# Shaping a minibinder for an AAA family ATPase

Our site has a landmark: a lysine in a glycine-rich loop, the motif that ATPases use to hold phosphates. The target is an AAA family ATPase from Lachnospiraceae, possibly just one domain of it, and our starting point is a 67-residue minibinder. Every structure and outcome we discuss is a model's prediction, with no experiment behind it.

Here is the target: MKLRQQERIESMKQEMEQEQKKNQLLKRSESAKRLDEYLDELDNLIGLKEVKQEVTSLINLIKVKKMREKYNMAVTEMTYHMVFTGNPGTGKTTVARLIAKIYKELGLLSKGHLVETDRSGLVAGYVGQTALKVREVVESAIGGILFIDEAYALSNQLGGNDFGQEAIDTLVKLMEDNRDDLVVIVAGYKEEMQTFLEANPGLISRFNKFIGFADYTCLELMDIMEYMSKRDGIVISEEARQDVLEQIEGMSEDRRRAFGNARGVRNVFEKILINQANRLVKIEEPTKEQLQEVLIEDVRDVVG

And here is the starting binder: GDDDLYDVVVLAEYEDEDGDVFYRIFSVPSSDPDEEFKVTVIRLGIDHYKVIIEGDDKTYEFEFEVD

That lysine is the target's Lys92, and the binder's last residue, Asp67, sits against it. Elsewhere, the binder's second strand pairs with the target's strand at Leu114 and Glu116, while its first strand runs past Tyr126 and Lys133. Each round alters the working design, our best so far, and is compared with it. Substitutions are always in the binder.

## Round 1: Positions 6, 7 and 66

Swapping in Tyr6 to Phe, Asp7 to Asn and Val66 to Asn is predicted to leave a far weaker binder, which the model cannot place with confidence. On the first strand, Tyr6 rests against the target's Gln129, and Asp7 forms a salt bridge with Lys133. Val66, in the tail, touches the target's Thr93 and Arg97. Asparagine cannot make that salt bridge, which makes position 7 a suspect, though any of the three could contribute.

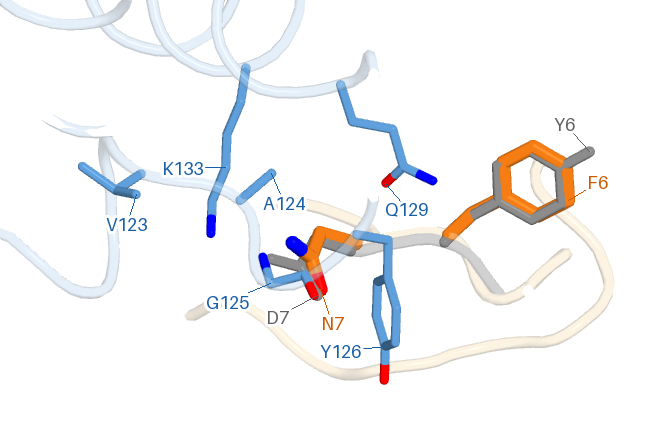
Asp7 to Asn and Tyr6 to Phe are laid onto the earlier pose near Tyr126, Gln129 and Lys133, with old side chains gray, new ones orange and target residues blue. Dashes in these pictures mark polar contacts in a single prediction; the text goes by what most predictions agree on, which may be fewer bonds.

## Round 2: Position 43

The Arg43 to Val change badly hurts predicted binding, and no reliable pose emerges. Arg43, on the third strand, lies near the target's Arg231, so we might expect removing a like charge to help. The contacts do not explain this result.

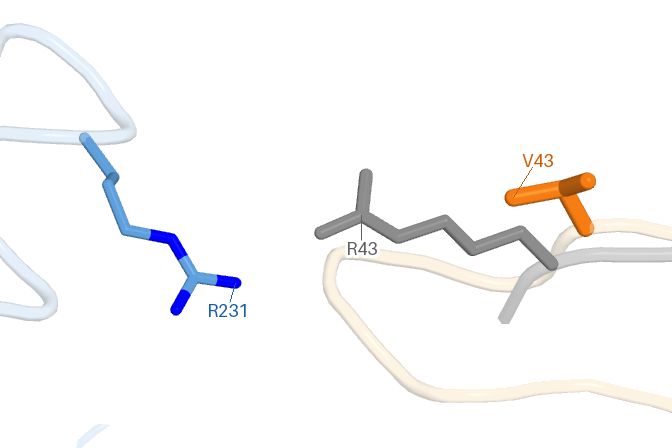
Arg43 to Val is laid onto the earlier pose beside the target's Arg231.

## Round 3: Positions 6, 11 and 17

We take Tyr6 to Glu, Leu11 to Met and Glu17 to Ser, and the computed outcome is negative for binding. Glu6 still meets the target's Gln129, but Met11 only grazes Val115 and Ser140, where leucine sat against Ser140. In the loop, Ser17 trades a salt bridge with the target's Arg231 for a hydrogen bond. The binder's Tyr14 and Val66 also lose touch with Arg97. Several small losses may be adding up.

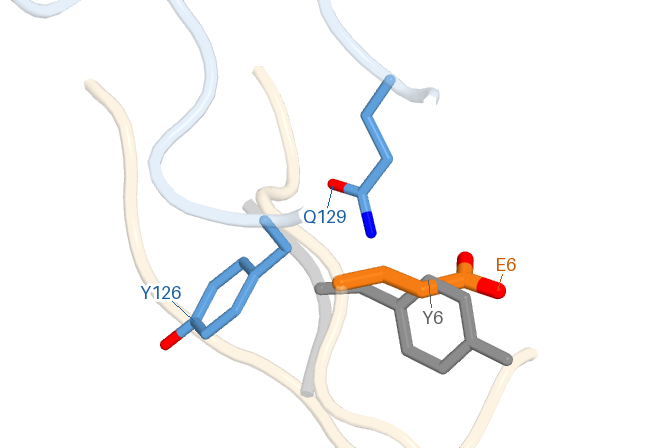
Tyr6 to Glu is shown with the target's Tyr126 and Gln129.

## Round 4: Positions 9, 14 and 46

The variant with Val9 to Ile, Tyr14 to Phe and Ile46 to Gln, modelled with the target, seems a much weaker binder, with no dependable placement. Val9 nestles against the target's Lys133 and Val137, where extra bulk may not fit. Phenylalanine lacks the hydroxyl Tyr14 can offer Arg97 and Glu116. And glutamine brings a polar amide to a loop position facing the target's hydrophobic Met228 and Phe269. We cannot separate these possible costs.

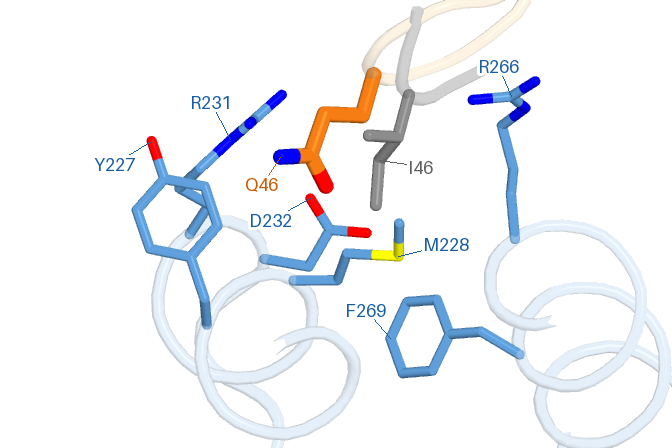
Ile46 to Gln is laid onto the earlier pose near the target's Tyr227, Met228 and Phe269.

## Round 5: Positions 6, 22 and 25

Bringing in Tyr6 to Phe, Phe22 to Leu and Ile25 to Lys is expected to weaken binding greatly, and the pose becomes uncertain. Position 6 loses a hydroxyl near the target's Gln129, and position 22 loses the ring lying against Arg97. Ile25, on the pairing strand, fits among the target's Val115, Thr117 and Val137. A charge in that largely nonpolar patch is a plausible culprit, though it is not tested alone.

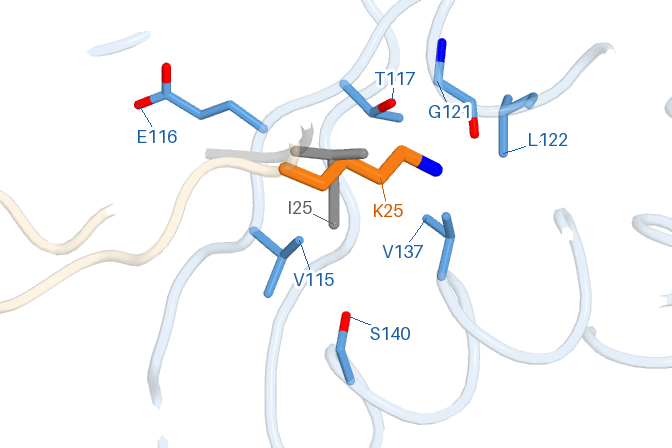
Ile25 to Lys is laid onto the earlier pose among the target's Val115, Thr117 and Val137.

## Round 6: Position 67

The Asp67 to Met change is about neutral for predicted binding. Aspartate hydrogen-bonds to the target's backbone from Gly89 to Gly91 and pairs with Lys92, rather as a phosphate would. Methionine gives up that network, lying against Gly89 and Ala262 and bonding to Gly89 through its backbone. Perhaps the new contacts compensate, or perhaps the tail contributes little. We keep aspartate.

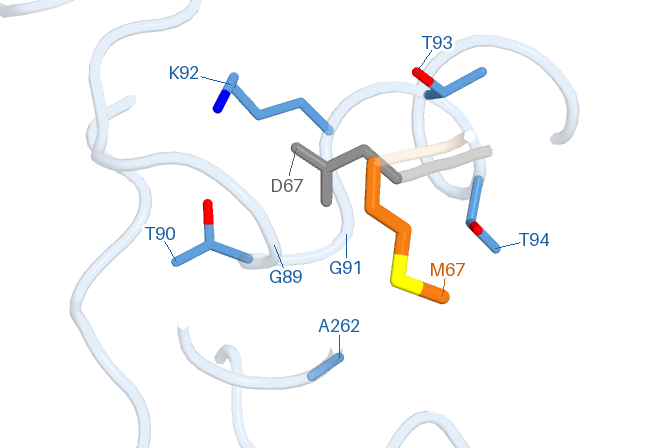
Asp67 to Met is shown with the target's Gly89, Lys92 and Ala262.

## Round 7: Positions 7, 24 and 46

With Asp7 to Val, Arg24 to His and Ile46 to Val, the computed outcome is strongly negative, and the model settles on no trustworthy complex. Valine cannot reproduce Asp7's bonds to the target's Lys133 and Gly125 backbone. Histidine is shorter than Arg24 and mostly neutral, a poor partner for Glu116. Position 46 also offers less surface to Met228 and Phe269. The lost charge pairs may matter most, but that is an inference.

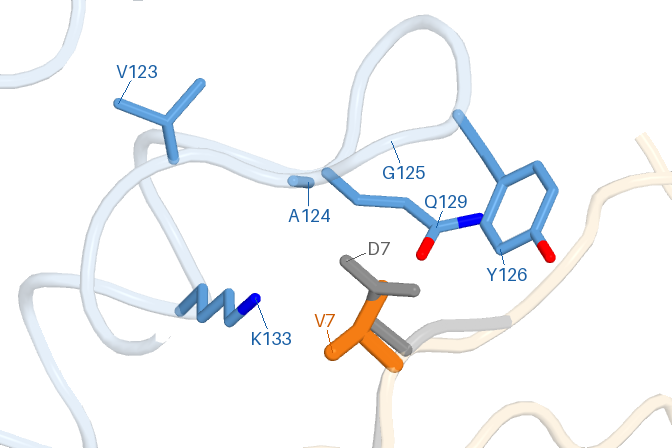
Asp7 to Val is laid onto the earlier pose near the target's Gly125, Tyr126 and Lys133.

## Round 8: Position 29

The Pro29 to Thr variant appears in the model to be a far weaker binder, without a convincing pose. Pro29, on the second strand, lies against the target's Tyr126. Proline stacks well on aromatic rings and restrains the backbone, and threonine may sacrifice both advantages.

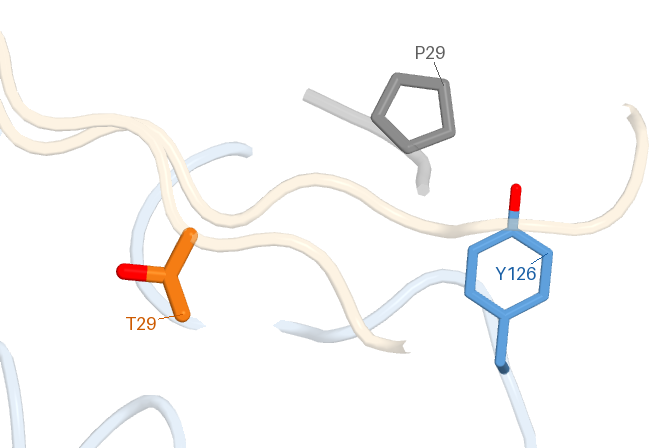
Pro29 to Thr is laid onto the earlier pose beside the target's Tyr126.

## Round 9: Position 7

Swapping in Asp7 to His is predicted to leave a much weaker binder. Here we can see what goes missing. Histidine touches only the target's Ala124, losing the Lys133 salt bridge, the hydrogen bonds to Gly125 and Gln129, and the contact with Tyr126. The binder's Leu5 comes away from Tyr126 too. A compact carboxylate appears to secure this whole corner.

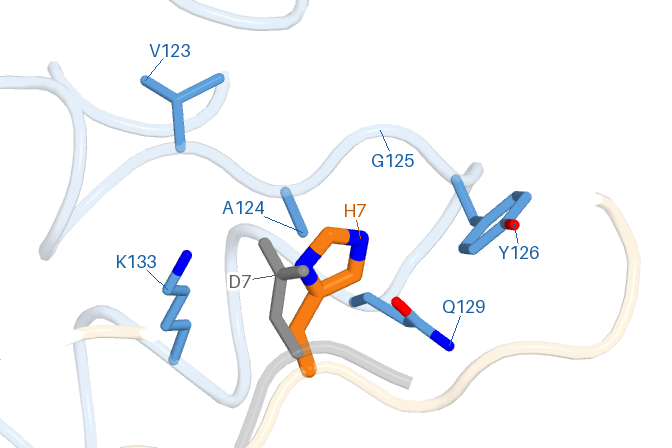
Asp7 to His is shown with the target's Ala124, Gly125, Tyr126, Gln129 and Lys133.

## Round 10: Position 46

The Ile46 to Tyr change helps predicted binding. Isoleucine touches the target's Met228 and Phe269. Tyrosine keeps Met228, gives up Phe269, and reaches Tyr227, Arg231 and Arg266. A broad ring with a polar tip plausibly suits this mix of nonpolar surface and long, charged side chains. The binder's Tyr14 and Val66 lose their contacts with Arg97, which suggests those are dispensable. Tyr46 joins the working design.

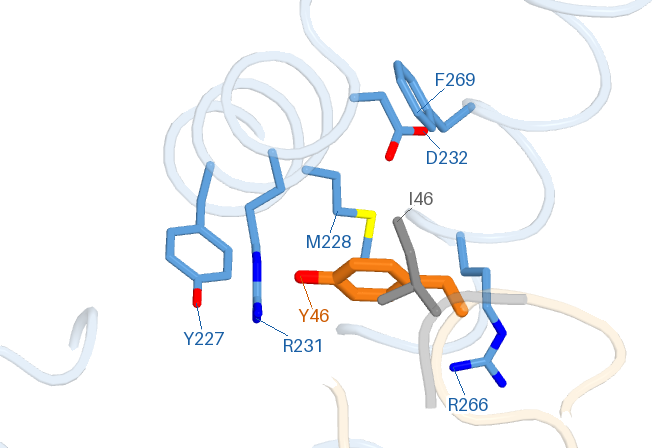
Ile46 to Tyr is shown among the target's Tyr227, Met228, Arg231, Arg266 and Phe269.

## Round 11: Position 9

For Val9 to Pro, the computed outcome is sharply negative, and the binder has no credible placement. Valine favors strands, and here it meets the target's Lys133 and Val137. Proline has no backbone amide hydrogen and fits poorly within a sheet, so it probably distorts the strand that also carries Asp7.

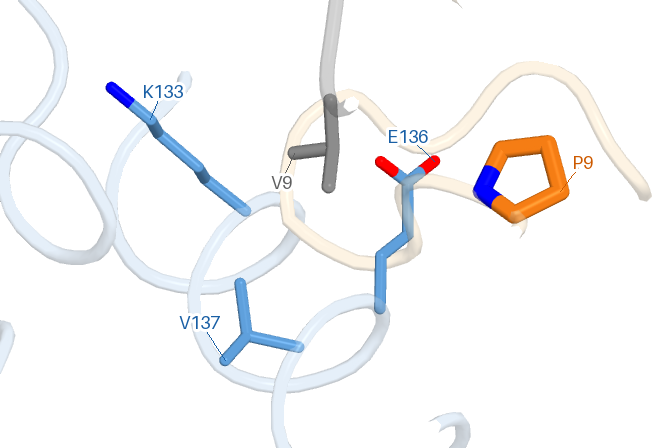
Val9 to Pro is laid onto the earlier pose near the target's Lys133, Glu136 and Val137.

## Round 12: Positions 9, 18 and 65

The variant combining Val9 to Pro, Asp18 to Asn and Glu65 to Asp models as a far weaker binder, with an unresolved pose. In the working design, the loop residue Asp18 pairs with the target's Arg231 but sits near the like-charged Glu41. Glu65, on the fifth strand, pairs with Arg266. Since the proline alone does comparable damage, we learn little about its companions.

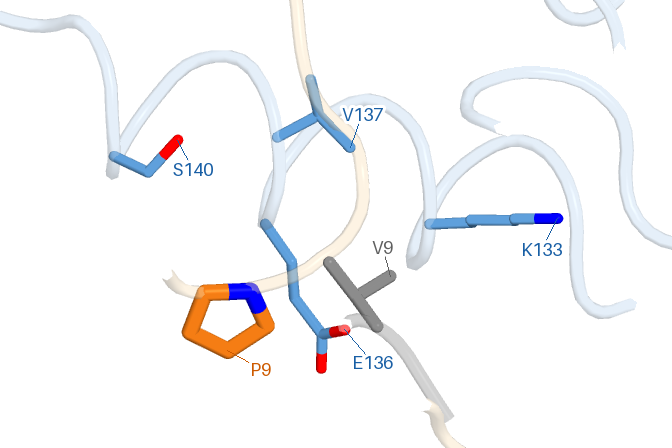
Val9 to Pro is laid onto the earlier pose by the target's Lys133, Val137 and Ser140.

## Round 13: Positions 18, 47 and 65

Swapping in Asp18 to Asn, Asp47 to Met and Glu65 to Asp is predicted to give a stronger binder. Asn18 hydrogen-bonds to the target's Tyr227, shedding both the repulsion from Glu41 and the salt bridge to Arg231. The binder's Glu17 loses its Arg231 salt bridge as well, but bonds to that residue through the backbone.

The shorter Asp65 now pairs with the target's Arg263 as well as Arg266. Met47, in a loop, only brushes Thr94 and Arg266, while its neighbor His48 settles against Arg266. Better charge matching may explain the gain, but no single substitution can claim it. All three enter the working design.

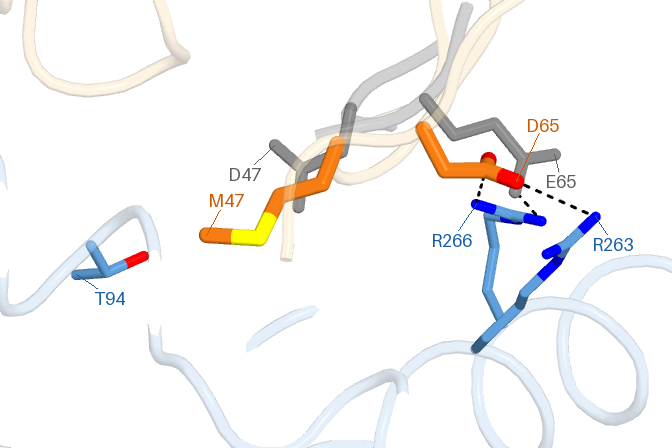
Glu65 to Asp and Asp47 to Met are shown with the target's Thr94, Arg263 and Arg266.

## Round 14: Positions 9, 36 and 43

Changing Val9 to Pro, Glu36 to Ile and Arg43 to Met severely hurts predicted binding, leaving the complex ill-defined. Neither Glu36, in a loop, nor Arg43 has a lasting target contact in the working design. The proline, replacing the valine against the target's Lys133 and Val137, could account for the whole effect.

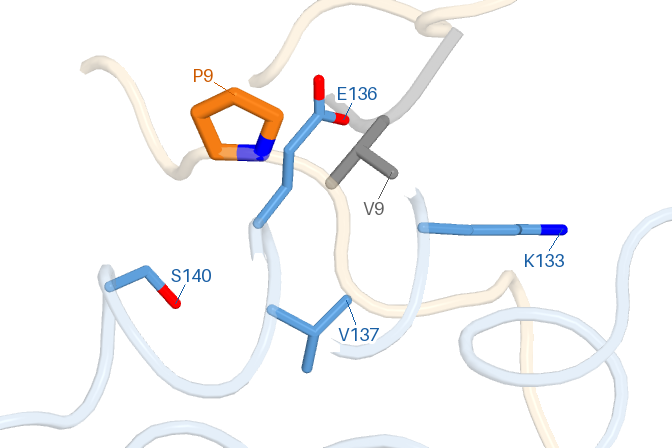
Val9 to Pro is laid onto the earlier pose near the target's Lys133, Glu136, Val137 and Ser140.

## Round 15: Position 24

For Arg24 to Asn, the computed outcome is heavily negative, and the model loses confidence in the pose. Arg24 lies along the target's Glu116 and forms a salt bridge with it, right where the strands pair. Asparagine has neither the reach nor the charge. Together with the histidine variant, this suggests the position needs a long, positive side chain.

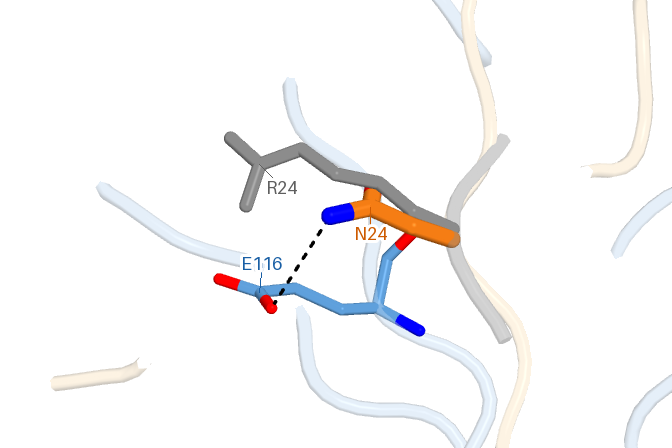
Arg24 to Asn is laid onto the earlier pose beside the target's Glu116.

## Round 16: Positions 7, 11 and 14

The variant with Asp7 to Glu, Leu11 to Phe and Tyr14 to Phe, modelled in the complex, seems a much weaker binder. Glu7 keeps the hydrogen bonds and the salt bridge, though it no longer nestles against the target's Lys133. Phe11 still meets Ser140, but Phe14 loses the hydrogen bond to Glu116. The binder's Tyr6 and Val9 also slip from Gln129 and Val137, respectively. Bulkier side chains may be displacing the first strand, so keeping the charge at position 7 is no guarantee.

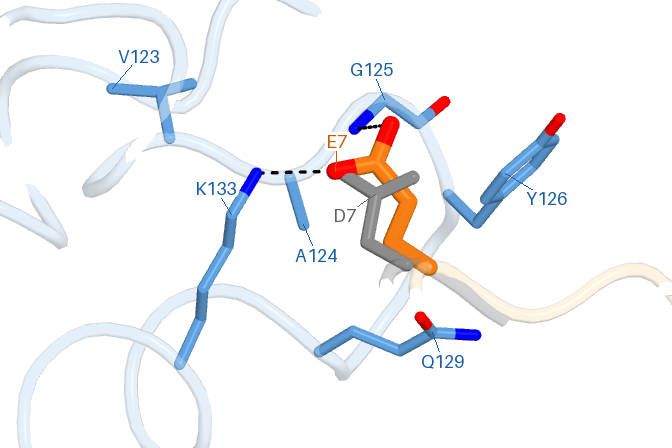
Asp7 to Glu is shown with the target's Ala124, Gly125, Tyr126, Gln129 and Lys133.

## Round 17: Position 9

Putting Val9 to Pro into the updated working design is predicted to leave a far weaker binder, again with no secure pose. The gains elsewhere apparently cannot offset a distorted strand against the target's Lys133 and Val137.

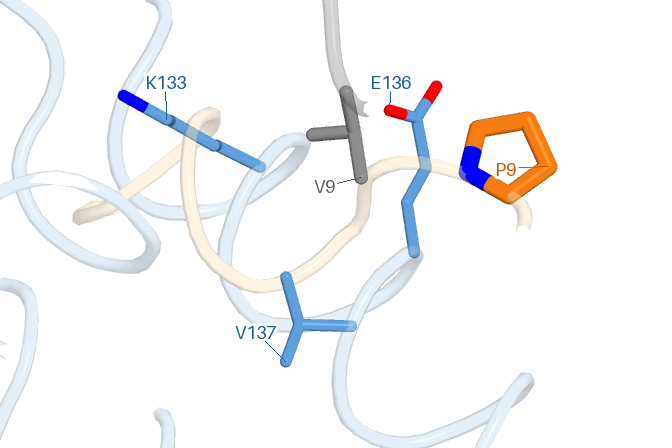
Val9 to Pro is laid onto the earlier pose alongside the target's Lys133, Glu136 and Val137.

## What this target wants

Our best design comes from round 13 and carries Asp18 to Asn, Ile46 to Tyr, Asp47 to Met and Glu65 to Asp. It is predicted to bind far better than the start, with a confidently modelled interface.

Its sequence is: GDDDLYDVVVLAEYEDENGDVFYRIFSVPSSDPDEEFKVTVIRLGYMHYKVIIEGDDKTYEFEFDVD

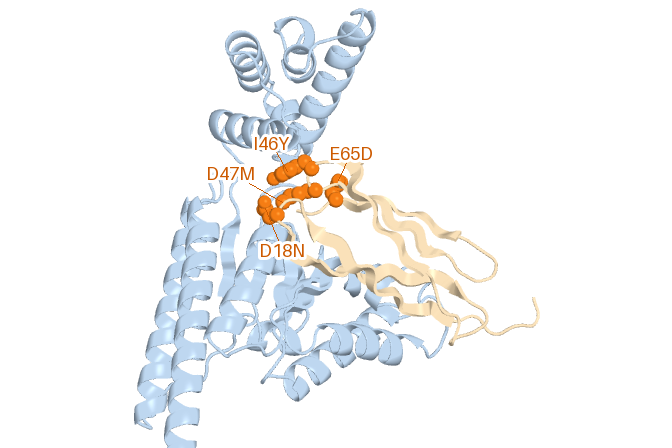
The whole final complex shows the target in pale blue, the binder in pale orange and the side chains that differ from the start as orange spheres.

The predictions favor preserving the strand pairing, with the binder's Tyr23 and Ile25 bonded to the target's backbone and a hydrophobic side chain at 25. Around that pairing, they favor a compact acid at 7 for the target's Lys133, a strand-friendly valine at 9, arginine at 24 for Glu116, and proline at 29 against Tyr126.

The predicted gains come near the target's Tyr227 and Arg266. Tyrosine at 46 helps by itself, while Asn18, Met47 and Asp65 are supported only as a set. Position 67, for all its bonds around our landmark lysine, accepts methionine about as well as aspartate.

Finally, the predictions argue against proline at 9, histidine at 7, threonine at 29, short neutral residues at 24 and, for reasons the contacts leave open, valine at 43. Less directly, they caution against a charge at 25 and added bulk along the first strand.